The target is the quinol monooxygenase YgiN from Alphaproteobacteria.

Target sequence: MSKARLLVELDVIPDQADAFVAMFLSEFVSRSRTEDGCEQYELWRDPANPAKMTIIEVWRDQAALDVHLSQSWFGDWAPKMEAMQATPLVVRALASVED

Starting nanobody, numbered sequentially along its chain: EVQLVESGGGLVQPGGSLRLSCAASGFTLKYYSMSWVRQAPGKGLEWIGRIALYDVTAYNPSLKSLVTISRDNSKNTLYLQMNSLRAEDTATYYCARVKGAGGGTPEAELKGLDYWGQGTTVTVSS

Computed backbone of the complex, before any changes:
Amino acid sequence: MSKARLLVELDVIPDQADAFVAMFLSEFVSRSRTEDGCEQYELWRDPANPAKMTIIEVWRDQAALDVHLSQSWFGDWAPKMEAMQATPLVVRALASVED
Amino acid sequence: EVQLVESGGGLVQPGGSLRLSCAASGFTLKYYSMSWVRQAPGKGLEWIGRIALYDVTAYNPSLKSLVTISRDNSKNTLYLQMNSLRAEDTATYYCARVKGAGGGTPEAELKGLDYWGQGTTVTVSS
């Protein structure tokens, strides 16, 4: 059974980029990393354009990711995240060639 | 306060199609996962499917080819499209909000629901 792997790309409103990082680490990363089946959950940013960011996610399996996506605390924080975005999220589901 | 109101039920002939609606109030639908569940007369609850964040869907394998779940976030409304309806699809249909404790099985999906609508009845009869 293969892992669920996501790359989630977004552009943040530039003058809100540092605030976004602080909020995302505090509210999304901290909670997601406590979830059963979370193997990797990180926020990366382009050093040449710090408002351009990618969320890196690896989950033990699709069921673990489904539980993550159904968490009710998203309702508390997703609106704040969306308000800081310049572009919609682009979600890419990937498989490692070594899985 | 959280409220869910289903509509669009009624009498439909076998082979027909029907779209049910679930109007949500008291919360912003797009930020939550939602499920459809049904209960045929004299039977237990049957999980139909779920729509999660980013409109990712999952369905009960026994119903997968017959149903489609979607939502219109501008209307704060969830939909269930049903096609090729049969007499055994006669049931009361409910929408419900997912609490976040779902699982990989239909039984686990039923346990993870916290707010339910009152239901809308679909009767498939010639």

Every structure and binding outcome described here is a computed prediction, not a measurement.

## Design 1: A52H

What does A52H, in the nanobody's CDR2, do to the starting design? It is predicted to be harmless, with no clear gain, so the start remains the baseline. The start cannot be placed reliably on the target, whereas here His52 hydrogen-bonds to the target's Asp66 and rests against its Leu69. These contacts alone are apparently not enough.

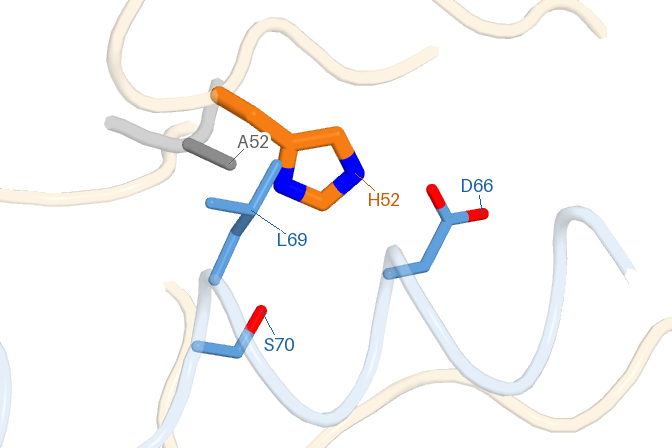
A52H is shown with the old side chain gray, the new one orange, and target residues Asp66, Leu69 and Ser70 blue. In every panel, a dashed line is a polar contact in that particular model; the description keeps to bonds found in a majority of the models.

## Design 2: G103E

Does G103E, which adds a negative charge to CDR3, make a difference? It is expected neither to help nor to hurt, and is not kept. Neither version settles into a dependable position, so no partner can be assigned to the glutamate.

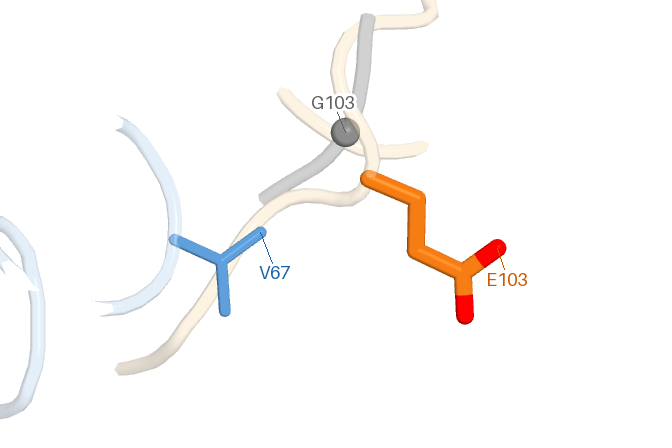
G103E is shown beside the target's Val67.

## Design 3: Y32T and S33Q

What happens when CDR1 takes both Y32T and S33Q? The result is a predicted loss, and both are dropped. An aromatic ring disappears while its neighbor grows longer, but with the binding geometry uncertain before and after, contacts cannot explain the decline.

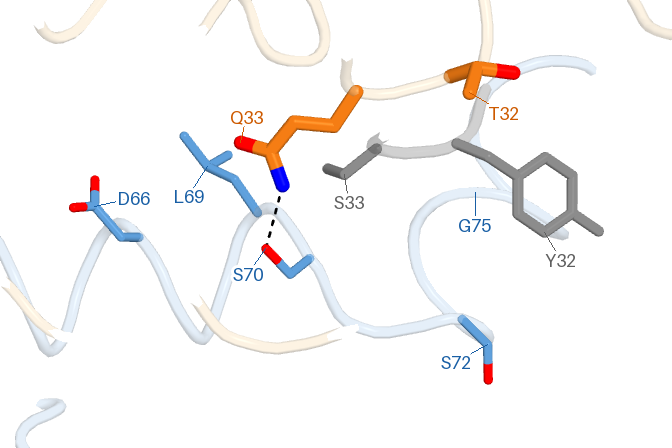
Y32T and S33Q appear with target residues Asp66, Leu69, Ser70, Ser72 and Gly75.

## Design 4: A52H and G100S

How does A52H fare alongside G100S in CDR3? This design is predicted to bind far more tightly and becomes the baseline. The previously unsettled nanobody now has a defined position, with His52 hydrogen-bonded to the target's Asp66 and lying against its Leu69. Ser100 only grazes the target's Gln71.

Since A52H alone changes little, G100S makes the difference, at least with histidine present. Serine allows less backbone freedom than glycine, so it may work by shaping the loop.

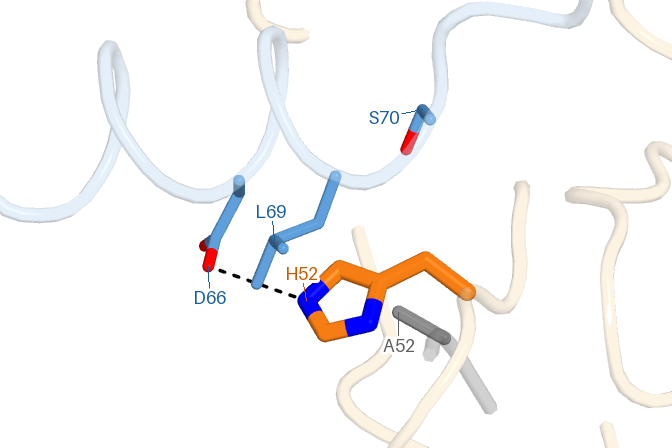
A52H is shown among target residues Asp66, Leu69 and Ser70.

## Design 5: Y31L

How does the new baseline respond to Y31L in CDR1? The replacement is predicted to be very harmful and is set aside. Tyr31 lies along a target helix, covering Gly75, Ala78, Pro79 and Glu82 and hydrogen-bonding to that glutamate. With leucine, no reliable complex emerges, plausibly because it offers neither the flat ring nor the hydroxyl.

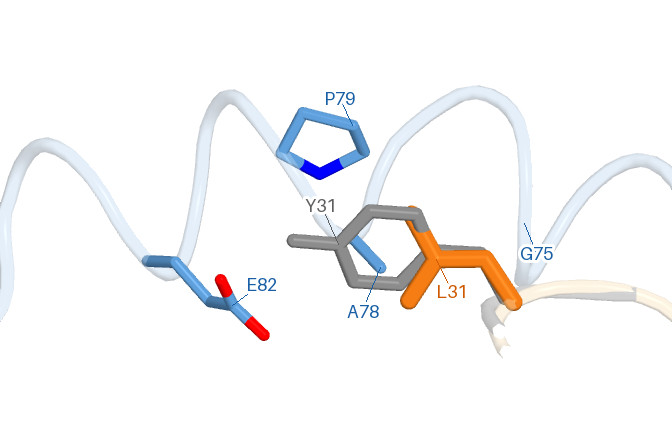
Y31L is overlaid on the baseline's pose, with target residues Gly75, Ala78, Pro79 and Glu82.

## Design 6: R50H

What is the effect of R50H in CDR2? It is expected to hurt badly, so arginine stays. Arg50 hydrogen-bonds to the target's Ser70, while the histidine version has no trustworthy placement. Histidine is shorter and usually uncharged, and probably cannot make the same bond.

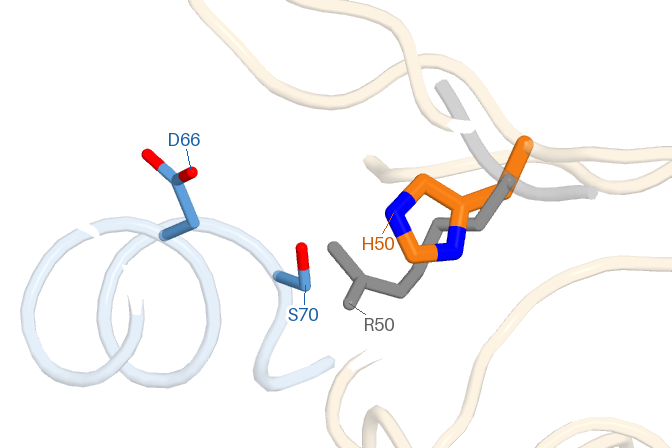
R50H appears with the target's Asp66 and Ser70.

## Design 7: V98L and S100D

What do V98L and S100D do together in CDR3? They bring a large predicted loss, and the baseline stands. Val98 skims the target's Ser70 and Ser72, and Ser100 its Gln71; after the change, the binding position is uncertain. Such light contacts explain little, though added bulk or charge might disturb the loop.

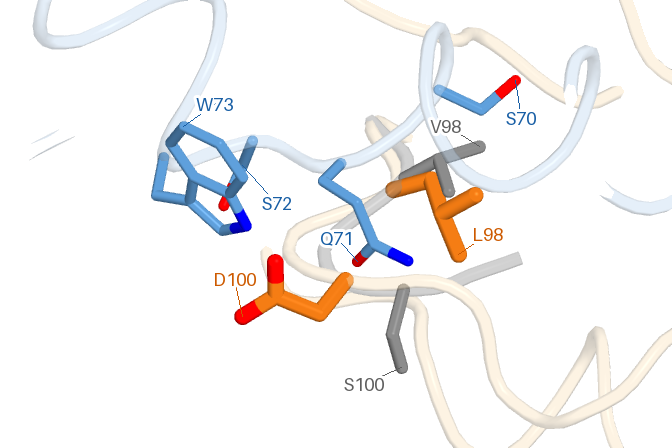
V98L and S100D are overlaid on the baseline's pose, with target residues Ser70, Gln71, Ser72 and Trp73.

## Design 8: K30N and H52T

What follows from pairing K30N in CDR1 with H52T in CDR2? The design is predicted to bind more weakly and is not kept. Lys30 only brushes the target's Glu82, while His52 engages its Asp66 and Leu69. Neither new residue keeps a consistent contact. Losing the histidine seems the likelier cause, but the two effects are not separated.

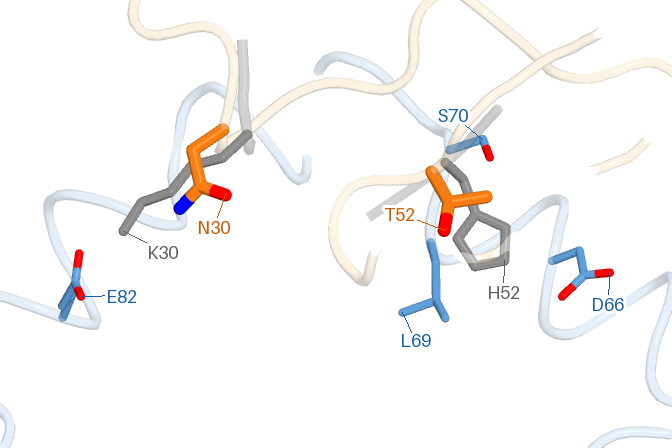
K30N and H52T are shown with target residues Asp66, Leu69, Ser70 and Glu82.

## Design 9: Y31V and S33P

How does CDR1 take Y31V with S33P? The pair is predicted to be highly harmful, and both are discarded. In the baseline, Tyr31 and Ser33 hydrogen-bond to the target's Glu82 and Ser70, respectively; this design cannot be placed with confidence. Valine lacks tyrosine's reach, and proline removes a hydroxyl and constrains the backbone, so either could be responsible.

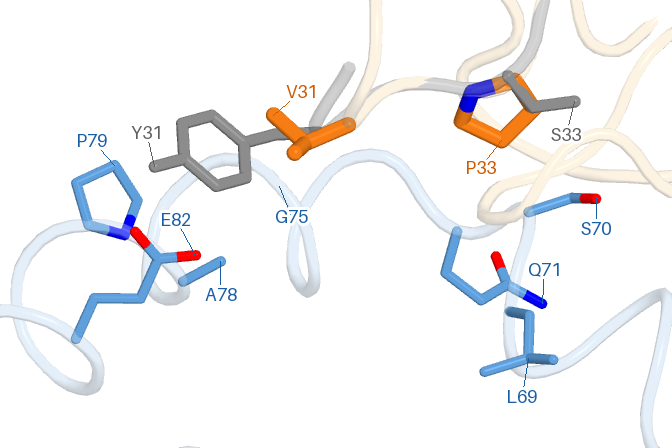
Y31V and S33P are overlaid on the baseline's pose, with target residues Leu69, Ser70, Gln71, Gly75, Ala78, Pro79 and Glu82.

## Design 10: H52L and A101Y

What comes of H52L in CDR2 with A101Y in CDR3? Together they are expected to hurt, leaving the baseline unchanged. Leu52 touches the target's Asp66, Leu69 and Ser70 but cannot form histidine's hydrogen bond. Where Ala101 meets only the target's Val67, Tyr101 also reaches its Asp66 and Ser70.

Elsewhere, Arg50 gains a salt bridge to target Asp66, Ser33 a hydrogen bond to the backbone of target Leu69, and Tyr54 a contact with target Val91. However, Tyr31 leaves target Gly75, and Tyr32 loses its contact with target Ser72 and its hydrogen bond to target Asp76. The new contacts may not repay this disturbance of CDR1.

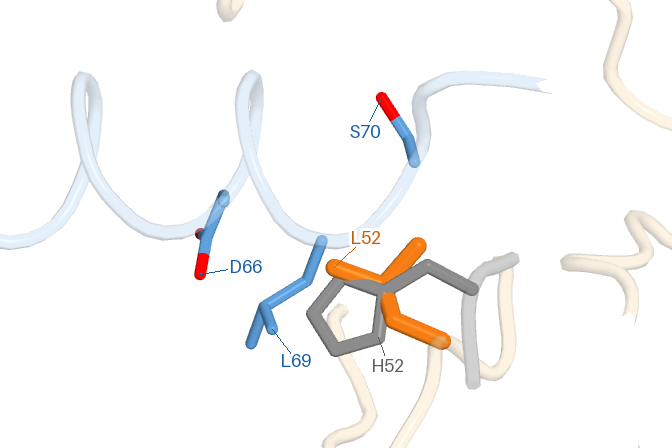
H52L appears among target residues Asp66, Leu69 and Ser70.

## Design 11: K30G and V98L

What if K30G in CDR1 accompanies V98L in CDR3? The design is predicted to bind much more weakly, so neither is carried forward. Lys30 makes only glancing contact with the target's Glu82, as Val98 does with its Ser70 and Ser72, yet replacing them leaves no dependable complex. Altered loop shape is a possible cause, though the contacts do not establish it.

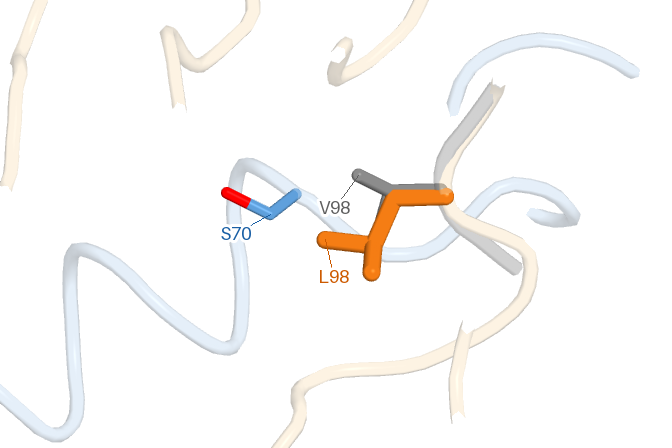
V98L is overlaid on the baseline's pose beside the target's Ser70.

## Design 12: S33A

What does removing a CDR1 hydroxyl with S33A do? It gives a large predicted gain, and this design becomes the baseline. Ala33 gives up serine's hydrogen bond to the target's Ser70 but still sits against that residue, which His52 now touches too. Burying a hydroxyl costs interactions with water, so a methyl group may suit this close fit better.

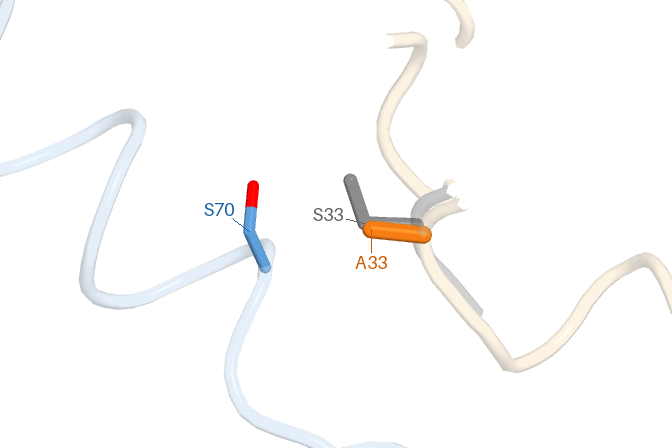
S33A is shown beside the target's Ser70.

## Design 13: A33P and S100G

How do A33P in CDR1 and S100G in CDR3 affect this baseline? They are expected to hurt severely and are not adopted. Ala33 rests on the target's Ser70 and Ser100 brushes its Gln71, but the new design has no reliable placement. Proline may distort one loop, or glycine may loosen the other.

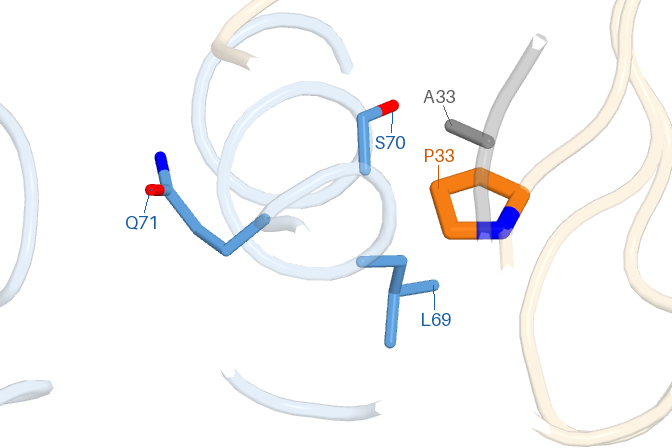
A33P appears with target residues Leu69, Ser70 and Gln71.

## Design 14: H52A and G112T

Where do H52A in CDR2 and G112T in CDR3 lead? The predicted loss is large, and the baseline holds. His52 spans the target's Asp66, Leu69 and Ser70, whereas Ala52 reaches only Leu69. Binder position 112 makes no lasting contact in either form.

Tyr32 also stops resting against target Asp76, although Lys30 gains a salt bridge to target Glu82 and Leu53 a backbone hydrogen bond with target Leu69. The missing histidine ring is a plausible cause, but Thr112 could also alter CDR3.

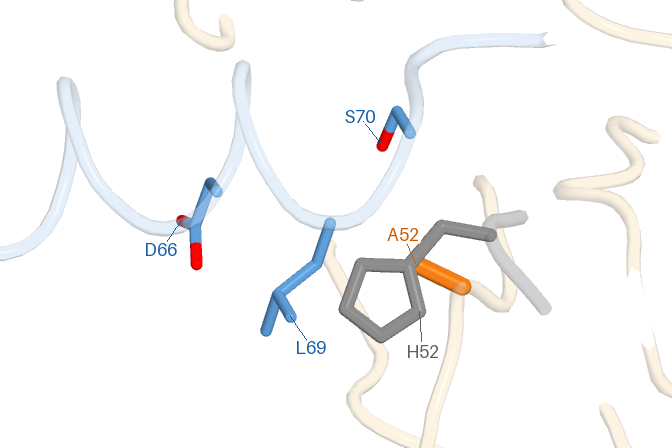
H52A is shown with target residues Asp66, Leu69 and Ser70.

## Design 15: R50H and V56M

What happens when R50H is joined by V56M, also in CDR2? The combination is predicted to be very harmful and is dropped. Arg50's hydrogen bond to target Ser70 gives way to a faint contact with target Asp66. Val56 grazes that aspartate, while Met56 skims the target's Gln62, Leu65 and Leu69.

The binder seems to shift: Tyr54 reaches the target's Leu6 and Leu89, and Lys30 pairs with its Glu82, but Tyr31 loses target Gly75 and Tyr32 loses its hold on target Asp76.

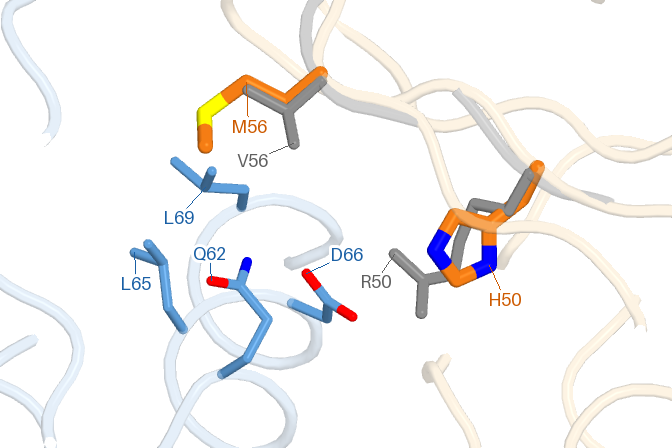
R50H and V56M are shown with the old binder overlaid on the new pose, beside target residues Gln62, Leu65, Asp66 and Leu69.

## Design 16: R50H

What does R50H do alone, now that Ala33 is present? The design is predicted to bind far more weakly, and Arg50 is retained. His50 only just reaches the target's Ser70, without the hydrogen bond, and Tyr32 no longer lies against its Asp76. This replacement is enough for a large loss, which suggests that arginine's reach matters.

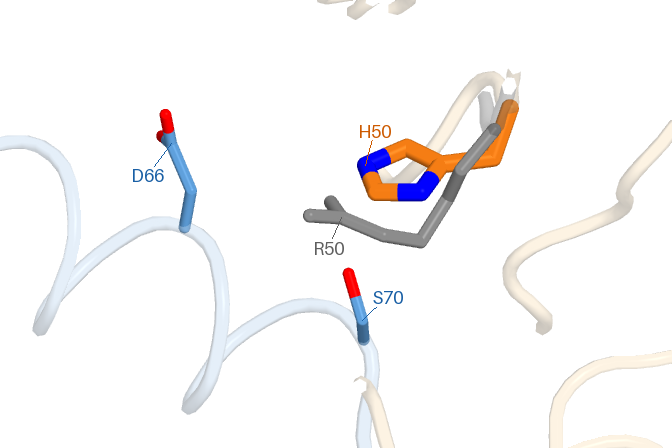
R50H is shown beside target residues Asp66 and Ser70.

## Design 17: Y31W and A101F

How do the larger side chains of Y31W in CDR1 and A101F in CDR3 fare? They produce a steep predicted loss, and neither is kept. Trp31 covers the same target residues as tyrosine but lacks the hydrogen bond to Glu82. Phe101 meets target Ser70 instead of Val67, and Arg50 loses its bond to that serine, perhaps through crowding.

Lys30 gains a salt bridge to target Glu82, and Tyr32 trades close contact with target Asp76 for hydrogen bonds to the target backbone at Gly75 and Asp76. Either replacement could account for the loss.

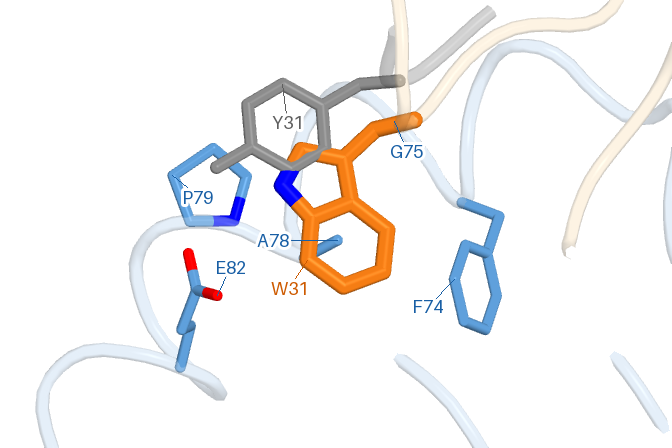
Y31W appears with target residues Phe74, Gly75, Ala78, Pro79 and Glu82.

## Design 18: Y54G and G103E

What results from Y54G in CDR2 with G103E in CDR3? The pair is predicted to be helpful, and both enter the baseline. Gly54 gives up tyrosine's contact with target Leu69. Where Gly103 merely brushes target Val67, Glu103 lies against the target's Ala63 and Val67 and forms a salt bridge with its Arg60.

The gain comes despite the like charge of target Asp61 near Glu103 and the loss of His52's hydrogen bond to target Asp66. G103E makes no clear difference in the starting design, so it may help only once the binder is well seated, though Y54G could also contribute.

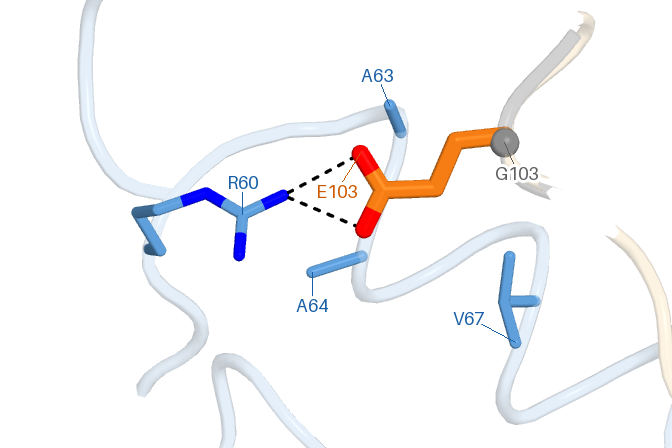
G103E is shown with target residues Arg60, Ala63, Ala64 and Val67.

## What the predictions favor

The best design overall is design 18, which carries S33A, A52H, Y54G, G100S and G103E and is predicted to bind far more tightly than the start.

Its sequence: EVQLVESGGGLVQPGGSLRLSCAASGFTLKYYAMSWVRQAPGKGLEWIGRIHLGDVTAYNPSLKSLVTISRDNSKNTLYLQMNSLRAEDTATYYCARVKSAGEGTPEAELKGLDYWGQGTTVTVSS

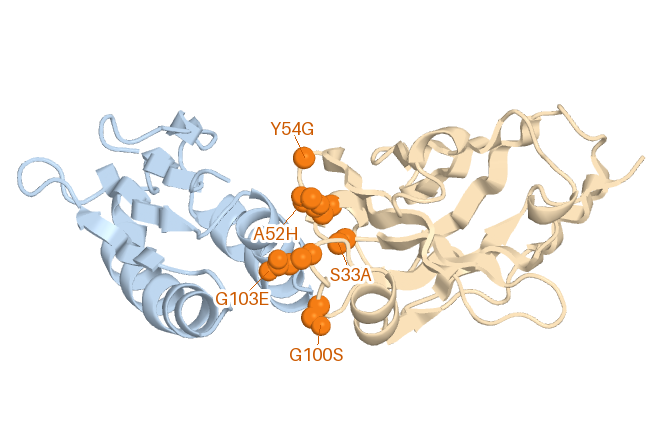
The whole final complex is shown with the target pale blue, the binder pale orange and side chains that differ from the start as orange spheres.

In CDR1, the predictions favor tyrosines along the target's helical surface. Tyr31 covers target Gly75, Ala78 and Pro79 and hydrogen-bonds to Glu82, while Tyr32 meets target Ser72 and Gly75 and hydrogen-bonds to Asp76. Around the target's Ser70, they favor a small nonpolar Ala33, a long hydrogen-bond donor in Arg50, and the ring of His52, whose fit may matter more than its hydrogen bond. Leu53 supplies a hydrophobic contact with the target's Leu69 and Phe74.

In CDR3, the favored design joins the backbones of Lys99 and target Ser72, keeps Ser100, sets a small Ala101 against target Val67, and offers an acidic Glu103 to target Arg60, a replacement adopted together with Gly54.

The clearest things to avoid in the binder are leucine at 31 and histidine at 50. Proline at 33, leucine at 98, glycine or aspartate at 100, aromatic rings at 101 and the alternatives tried for Tyr31 and His52 also accompany predicted losses, though mostly in pairs that leave the cause uncertain. Extra contacts elsewhere are not expected to help when they loosen the hold of the CDR1 tyrosines or Arg50.